Nanobody design review: CRISPR system Cms protein Csm2 from Negativicutes

Target sequence: MSEKETTNVVDQAESVIKNLKKNDKGTIGLKTSQIRKFLASVNVIRNKVLIAKGAQKNCDPLADVAVEVKMLKANLLYQAGREQGSDKFVNDFVQKSGLISKIDGVGKDYKKFDELCKYIEALVAFHKYYGGAD

Starting nanobody, numbered sequentially along the chain: QVQLQESGGGLVQAGGSLRLSCAASGRTFNIRAMAWFRQTPGKEREFVAAIIYIGNILLYADSVKGRLTISRGNAKNTVSLQMNVLKPDDTAVYYCAAFEYNLYSEKSYWGQGTQVTVSS

A model of the two together, with the target as the first chain:
Amino acid sequence: MSEKETTNVVDQAESVIKNLKKNDKGTIGLKTSQIRKFLASVNVIRNKVLIAKGAQKNCDPLADVAVEVKMLKANLLYQAGREQGSDKFVNDFVQKSGLISKIDGVGKDYKKFDELCKYIEALVAFHKYYGGAD
Amino acid sequence: QVQLQESGGGLVQAGGSLRLSCAASGRTFNIRAMAWFRQTPGKEREFVAAIIYIGNILLYADSVKGRLTISRGNAKNTVSLQMNVLKPDDTAVYYCAAFEYNLYSEKSYWGQGTQVTVSS
Repeated sequence: MSEKETTNVVDQAESVIKNLKKNDKGTIGLKTSQIRKFLASVNVIRNKVLIAKGAQKNCDPLADVAVEVKMLKANLLYQAGREQGSDKFVNDFVQKSGLISKIDGVGKDYKKFDELCKYIEALVAFHKYYGGAD
Repeated sequence: QVQLQESGGGLVQAGGSLRLSCAASGRTFNIRAMAWFRQTPGKEREFVAAIIYIGNILLYADSVKGRLTISRGNAKNTVSLQMNVLKPDDTAVYYCAAFEYNLYSEKSYWGQGTQVTVSS
């Protein structure tokens, strides 16, 4: 990923986190456990891709994880749909982050997969920095 | 910088066993996975087994399932490969690899390899 592209992803992540819905205490309502669990799922896939790239004859490092990448979308939508209460913190996050569209855009494109992973990592980092709820 | 050191290779009869070990040293705090690969002369390096630290997920190539077992060693950032019921086709140089990433980079580190030779 180029330096310009990394900067764009990081700036987008910060803007998203700063604009997330806040709870009654004035802190970001999306909980640390919710976003960390999603990152953990992404990181399992990321590690499988890095291992696949270690093999010298690997023309499509995403081939063995294509279903798992699509399941990230399903997981996000289920978590947003299962959310109780009127605040809908998870749904707010899904809408503002644009994660559904970014996941859909991965396909076989390793560069877009790498961008997605870095974007999510930045989202988690800024969520921690700006005081997301536990 | 991460350094990897393999040990445990050697010559063994078909049907025999070996245990390979790999220790990572240096700046290891961002290592997320460790794996074994192998390579025979004139062929491309192939995946053998891996541990992904998040979730303690074990991965194996189909050719080695049930015969080879990857596990964490007692020391942090150490992995072992128990190799049972070895076949002449398992003859190769076995490489340990470690994978790290952060927001700006991803890196792989590779050992020098240890020779495993399985005689018929």

All structures and binding outcomes here are computational predictions, and none has been measured.

Round 1. The starting nanobody is the baseline, and the substitution is I52→M in CDR2, where isoleucine rests against the target's N47, K48 and I51. The variant is a much poorer predicted binder and is dropped. The model cannot place it reliably, so there are no contacts to explain why this longer, unbranched side chain fares badly here.

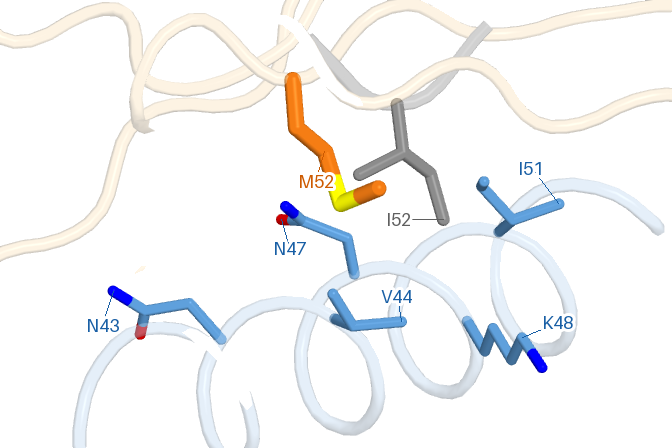
I52→M near target N43, V44, N47, K48 and I51, with the old side chain gray, the new one orange and target residues blue. Only one of the repeated predictions is pictured each time, with dashes for its possible hydrogen bonds; only those that persist from model to model count as bonds in the text.

Round 2. Y101→K replaces a CDR3 tyrosine that hydrogen-bonds to target N43 and lies against N43, R46 and L50. Predicted affinity decreases sharply, and the baseline stands. No dependable pose emerges. Lysine gives up the broad ring and may bring positive charge too near target R46.

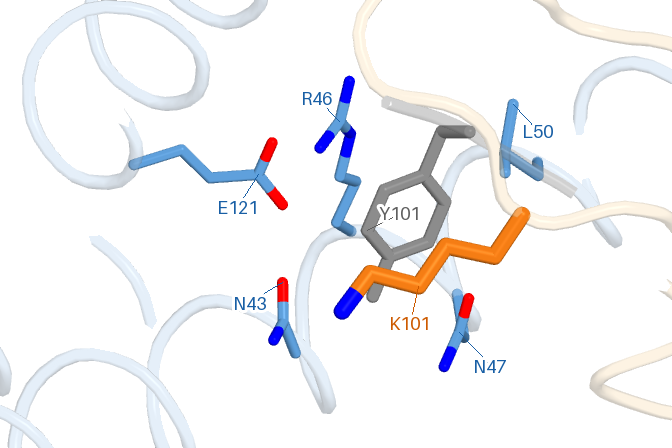
Y101→K with target N43, R46, N47, L50 and E121.

Round 3. N102→S shortens a CDR3 residue that only grazes target R46 and E121. Predicted binding is essentially unchanged, so asparagine stays. Serine still brushes R46, while the binder's Y101 loses its hydrogen bond to target N43, which suggests that this bond matters little.

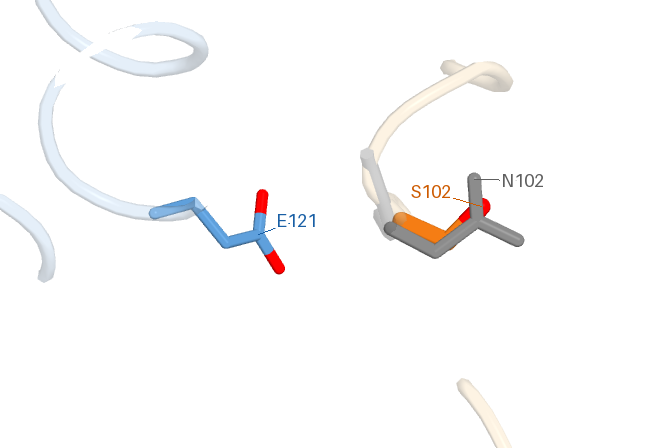
N102→S beside target E121.

Round 4. R32→Q in CDR1 comes together with L103→I in CDR3. The arginine skims target N47, and the leucine touches target V10 and K118. This variant is a better predicted binder and becomes the baseline. Q32 remains marginal, while I103 keeps the leucine's contacts and adds target A122. A snugger hydrophobic fit could help, as could less positive charge facing a lysine-rich surface, but neither substitution is tested alone.

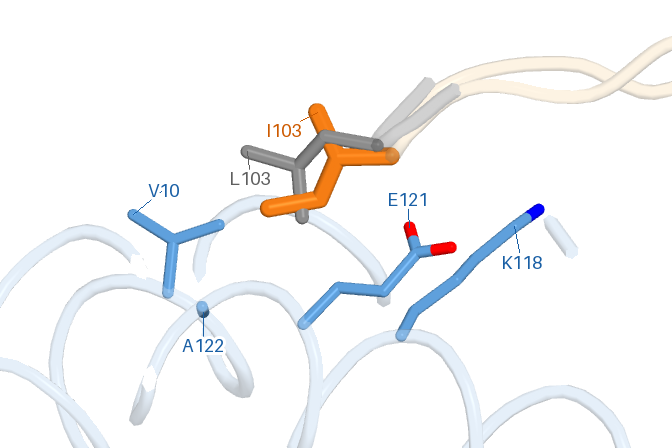
L103→I among target V10, K118, E121 and A122.

Round 5. L58→T alters a CDR2 residue with no consistent target contact. The variant is about as likely to bind, by the model, and is not kept. Threonine also stays clear of the target, which probably explains the indifference.

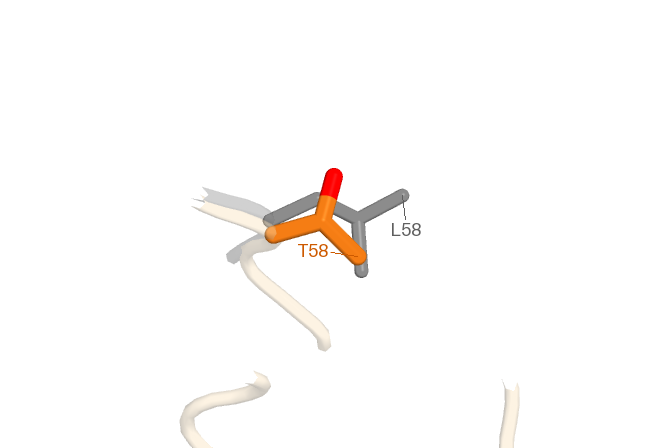
L58→T, with no target residue close enough to draw.

Round 6. F99→R and Y104→N remove aromatic rings from CDR3, the first lying against target L50 and I51 and the second against target T6. The result is expected to be a far weaker binder and is discarded. Its position on the target is uncertain. A charged arginine seems ill suited to the hydrophobic L50 and I51, though the loss of Y104 may contribute too.

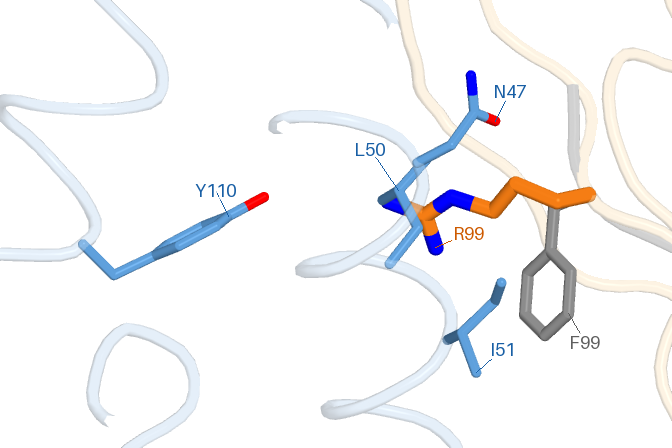
F99→R, with the variant laid onto the earlier design's pose, near target N47, L50, I51 and Y110.

Round 7. I52→R puts a long, charged side chain where the baseline's isoleucine meets target N47 and I51. Predicted affinity falls steeply, and the baseline holds. The model finds no convincing pose. Arginine would plausibly be hard to bury here, especially with target K48 close by.

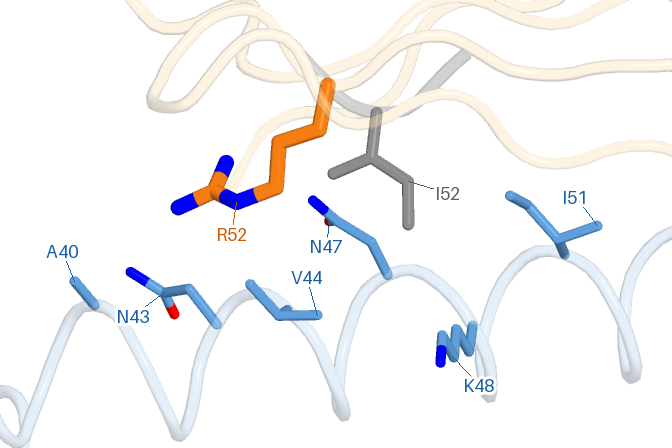
I52→R near target A40, N43, V44, N47, K48 and I51.

Round 8. I52→M is paired with I103→P. The binder's I52 touches target N47 and I51, and its I103 touches V10, K118 and A122. By the model, the variant is much less likely to bind, and neither substitution is kept. M52 lies along target V44, N47 and K48, while P103 trades the isoleucine's packing for a backbone hydrogen bond to target K118. The binder's I54 also leaves target A40, and its Y101 leaves target N43. Proline may distort CDR3, but the substitutions cannot be judged separately.

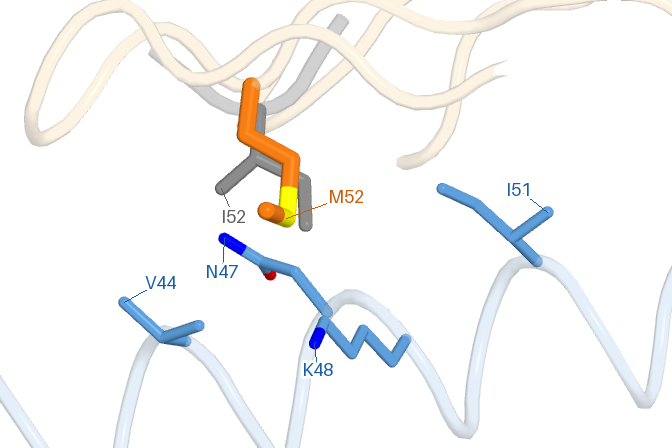
I52→M with target V44, N47, K48 and I51.

Round 9. F29→S removes a CDR1 ring that has no lasting contact with the target. Predicted affinity stays about level, and phenylalanine is retained. Serine makes no contact either. The binder's I103 slips away from target V10, apparently at little cost.

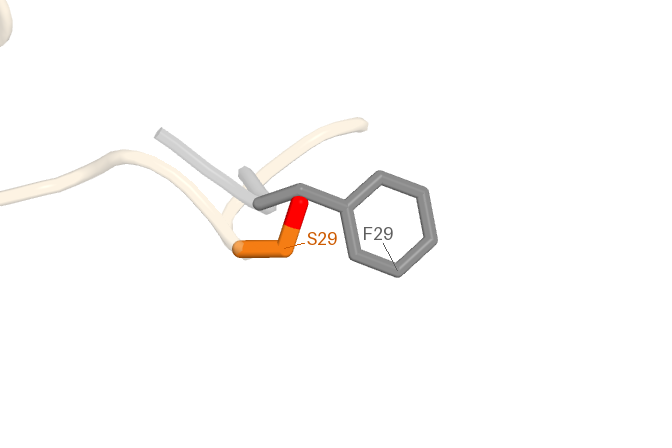
F29→S, with no target residue near enough to show.

Round 10. A33→V enlarges a CDR1 residue that just reaches target N47 and I51. Predicted affinity increases, and this becomes the baseline. Valine sits firmly against both, probably filling space that alanine leaves empty. CDR3 shifts too: F99 gains target G54, and Y101 leaves target N43 to hydrogen-bond with the side chain and backbone of target D114. The binder's I54 loses target A40. The benefit may come from this rearrangement as well as from the valine's own packing.

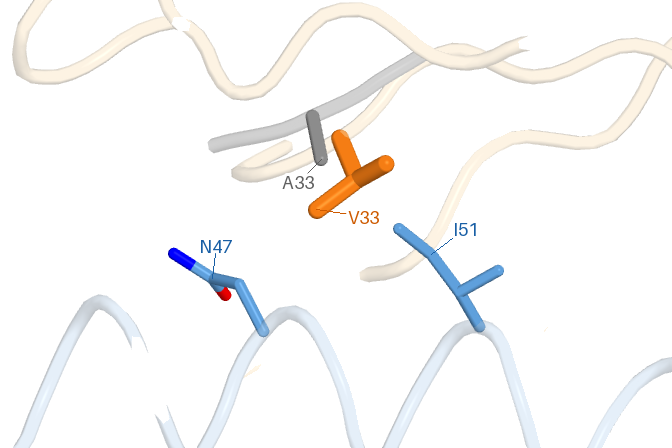
A33→V beside target N47 and I51.

Round 11. E106→A removes a CDR3 glutamate that forms a salt bridge with target K53, hydrogen-bonds to Y110 and lies against L50 and Y110, though it is also near the like-charged D114. The variant is a far poorer predicted binder, so glutamate stays. Alanine only brushes L50. The binder's Y101 swaps target D114 for N47, its F99 loses target G54, and its I103 gains a backbone hydrogen bond to target E121. The glutamate's polar contacts seem to outweigh any repulsion from D114.

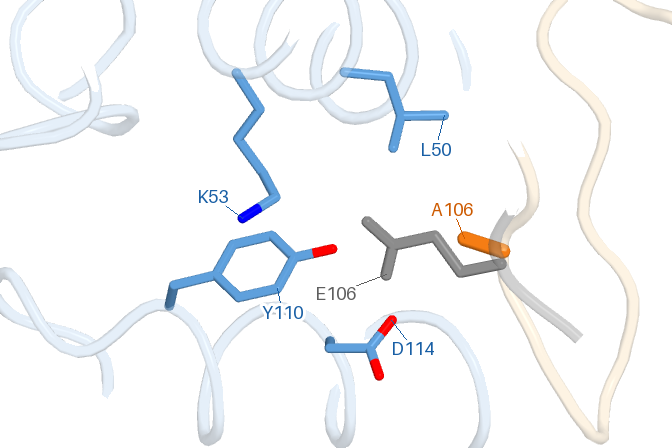
E106→A with target L50, K53, Y110 and D114.

Round 12. Y101→F takes the hydroxyl off the binder's tyrosine, which now hydrogen-bonds to target D114 and nestles against R46, L50, C117 and K118. A weaker binder is expected, and the baseline is unchanged. The ring keeps R46 and L50 but moves toward target N43 and N47. The binder's N102 gains a backbone hydrogen bond to target R46, and its F99 loses target G54. The hydroxyl probably anchors the ring at D114.

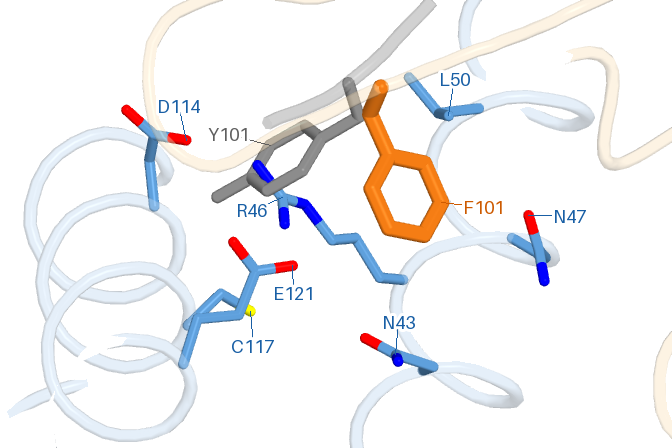
Y101→F among target N43, R46, N47, L50, D114, C117 and E121.

Round 13. I52→M is made on the baseline carrying Q32, V33 and I103, where the isoleucine touches target N47 and I51. The variant is more likely to bind, by the model, and becomes the baseline. Methionine gives up I51 and stretches along target V44, N47 and K48. It makes the same contacts in round 8, so these alone do not explain the gain. One possibility is that the binder's V33, absent in rounds 1 and 8, now covers target I51 and frees position 52 to reach elsewhere.

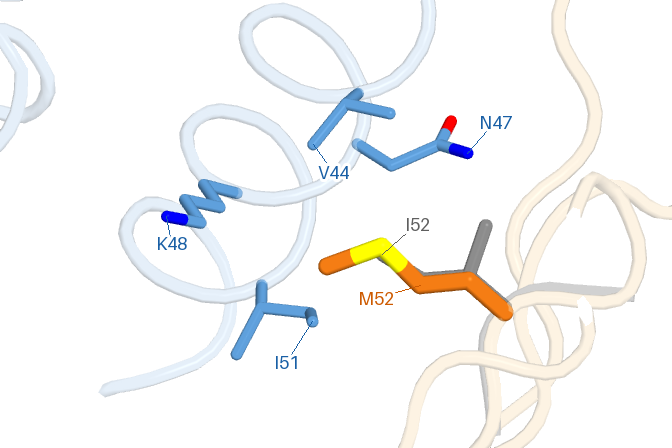
I52→M near target V44, N47, K48 and I51.

Round 14. Y101→M puts a flexible, nonpolar chain in place of the binder's tyrosine, which is bonded to target D114 and lies against R46, L50, C117 and K118. Predicted affinity decreases greatly, and tyrosine stays. Methionine touches only target N43, R46 and L50. The binder's I103 loses target V10, while its N102 gains a backbone hydrogen bond to target R46. Hydrophobic bulk alone appears insufficient here.

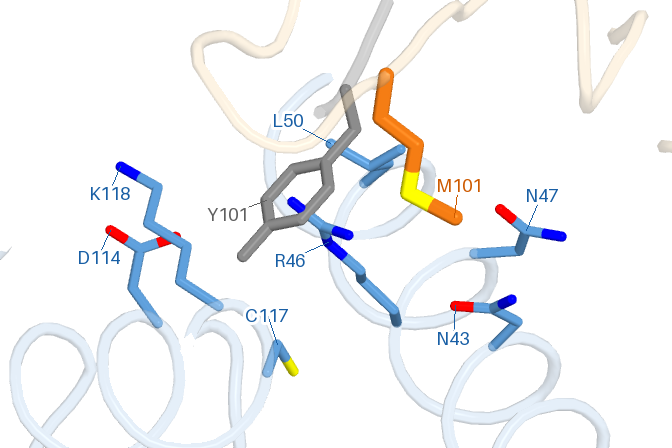
Y101→M with target N43, R46, N47, L50, D114, C117 and K118.

Round 15. N102→R lengthens a binder residue that now only skims target K118. The variant is expected to be a much weaker binder and is set aside. Arginine grazes target R46 and E121 without forming a salt bridge. The binder's Y101 abandons target D114 for N43 and N47, and its F99 loses target G54. The damage looks indirect, arising from a shift in CDR3.

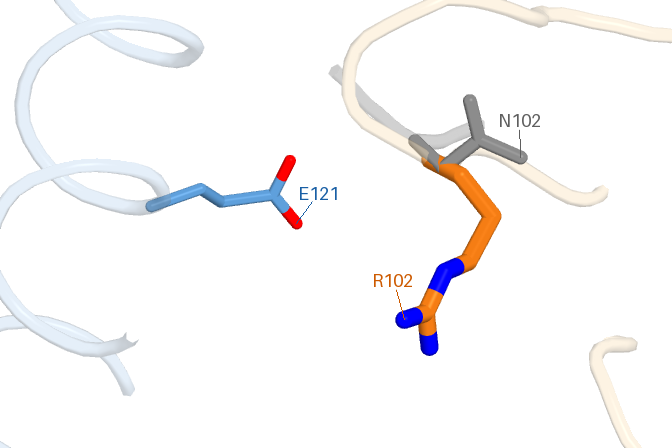
N102→R beside target E121.

Round 16. Y101→F is made on the M52 baseline, where the tyrosine still bonds to target D114 and contacts R46, L50, C117 and K118. This is a much poorer predicted binder, and the baseline stands. Phenylalanine settles against target N43, R46 and L50. The binder's F99 loses target G54, and its I103 exchanges target V10 and K118 for E121. This wider disturbance may explain the larger penalty than in round 12.

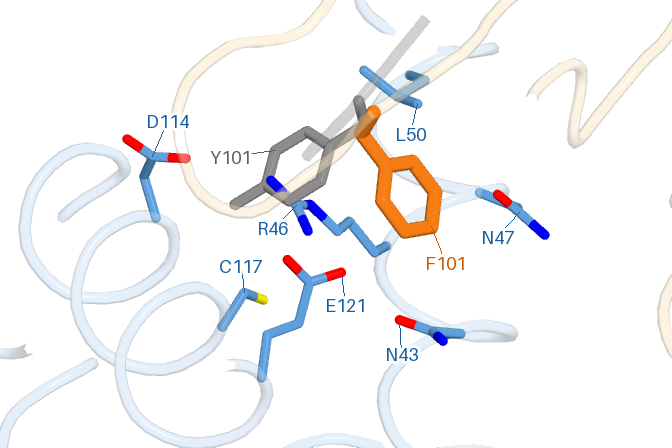
Y101→F near target N43, R46, N47, L50, D114, C117 and E121.

Round 17. N102→G removes the side chain of the binder residue that lightly brushes target K118. Predicted affinity drops a long way, so asparagine remains. Glycine makes only glancing contact with target R46, K118 and E121. The binder's I54, F99 and Y101 gain target A40, I51 and N43 respectively, but framework Q39 and E44 lose their hydrogen bonds to target Q56 and K57. Glycine may loosen CDR3 and let the whole nanobody shift.

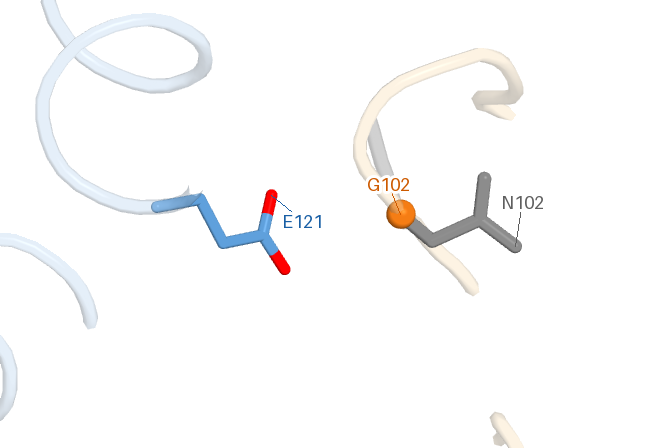
N102→G beside target E121.

The best design overall comes from round 13 and carries R32→Q, A33→V, I52→M and L103→I. It is a far better predicted binder than the start, with a confidently modelled interface.

Final sequence: QVQLQESGGGLVQAGGSLRLSCAASGRTFNIQVMAWFRQTPGKEREFVAAIMYIGNILLYADSVKGRLTISRGNAKNTVSLQMNVLKPDDTAVYYCAAFEYNIYSEKSYWGQGTQVTVSS

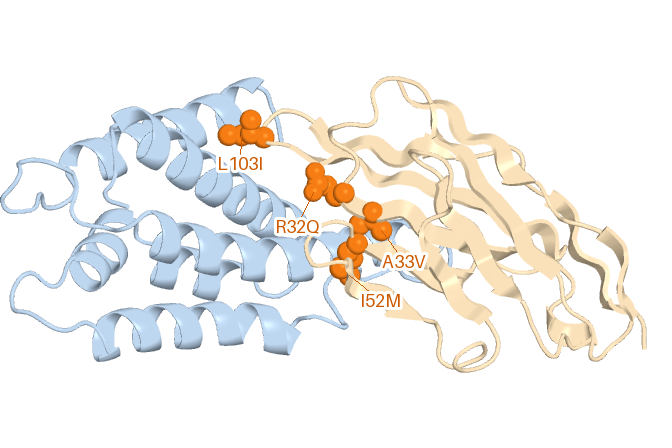
The whole final complex, with the target pale blue, the binder pale orange and the side chains that differ from the start as orange spheres.

The predictions favor hydrophobic cover along the target helix running from N43 to G54. The binder's V33, F37, F47 and A50 surround target I51, and its F99 lies on target L50 and G54. Position 52 needs a nonpolar side chain, with methionine favored only in the background that includes V33. At the edge, framework Q39, E44 and R45 hydrogen-bond to the target's G54 to K57 stretch, though none is varied here.

In CDR3, the predictions favor tyrosine at 101, with its hydroxyl on target D114, and glutamate at 106, facing target K53 and Y110. Isoleucine at 103 suits target V10, K118 and A122, and position 102 appears to need a small polar residue despite making little contact. Binder positions 29 and 58 tolerate the changes tried. The predictions argue against positive charge at binder positions 52, 101 and 102, glycine at 102, and any loss of the Y101 hydroxyl or the E106 carboxylate. Arginine at 99, asparagine at 104 and proline at 103 are also suspect, although each is tested only alongside another substitution.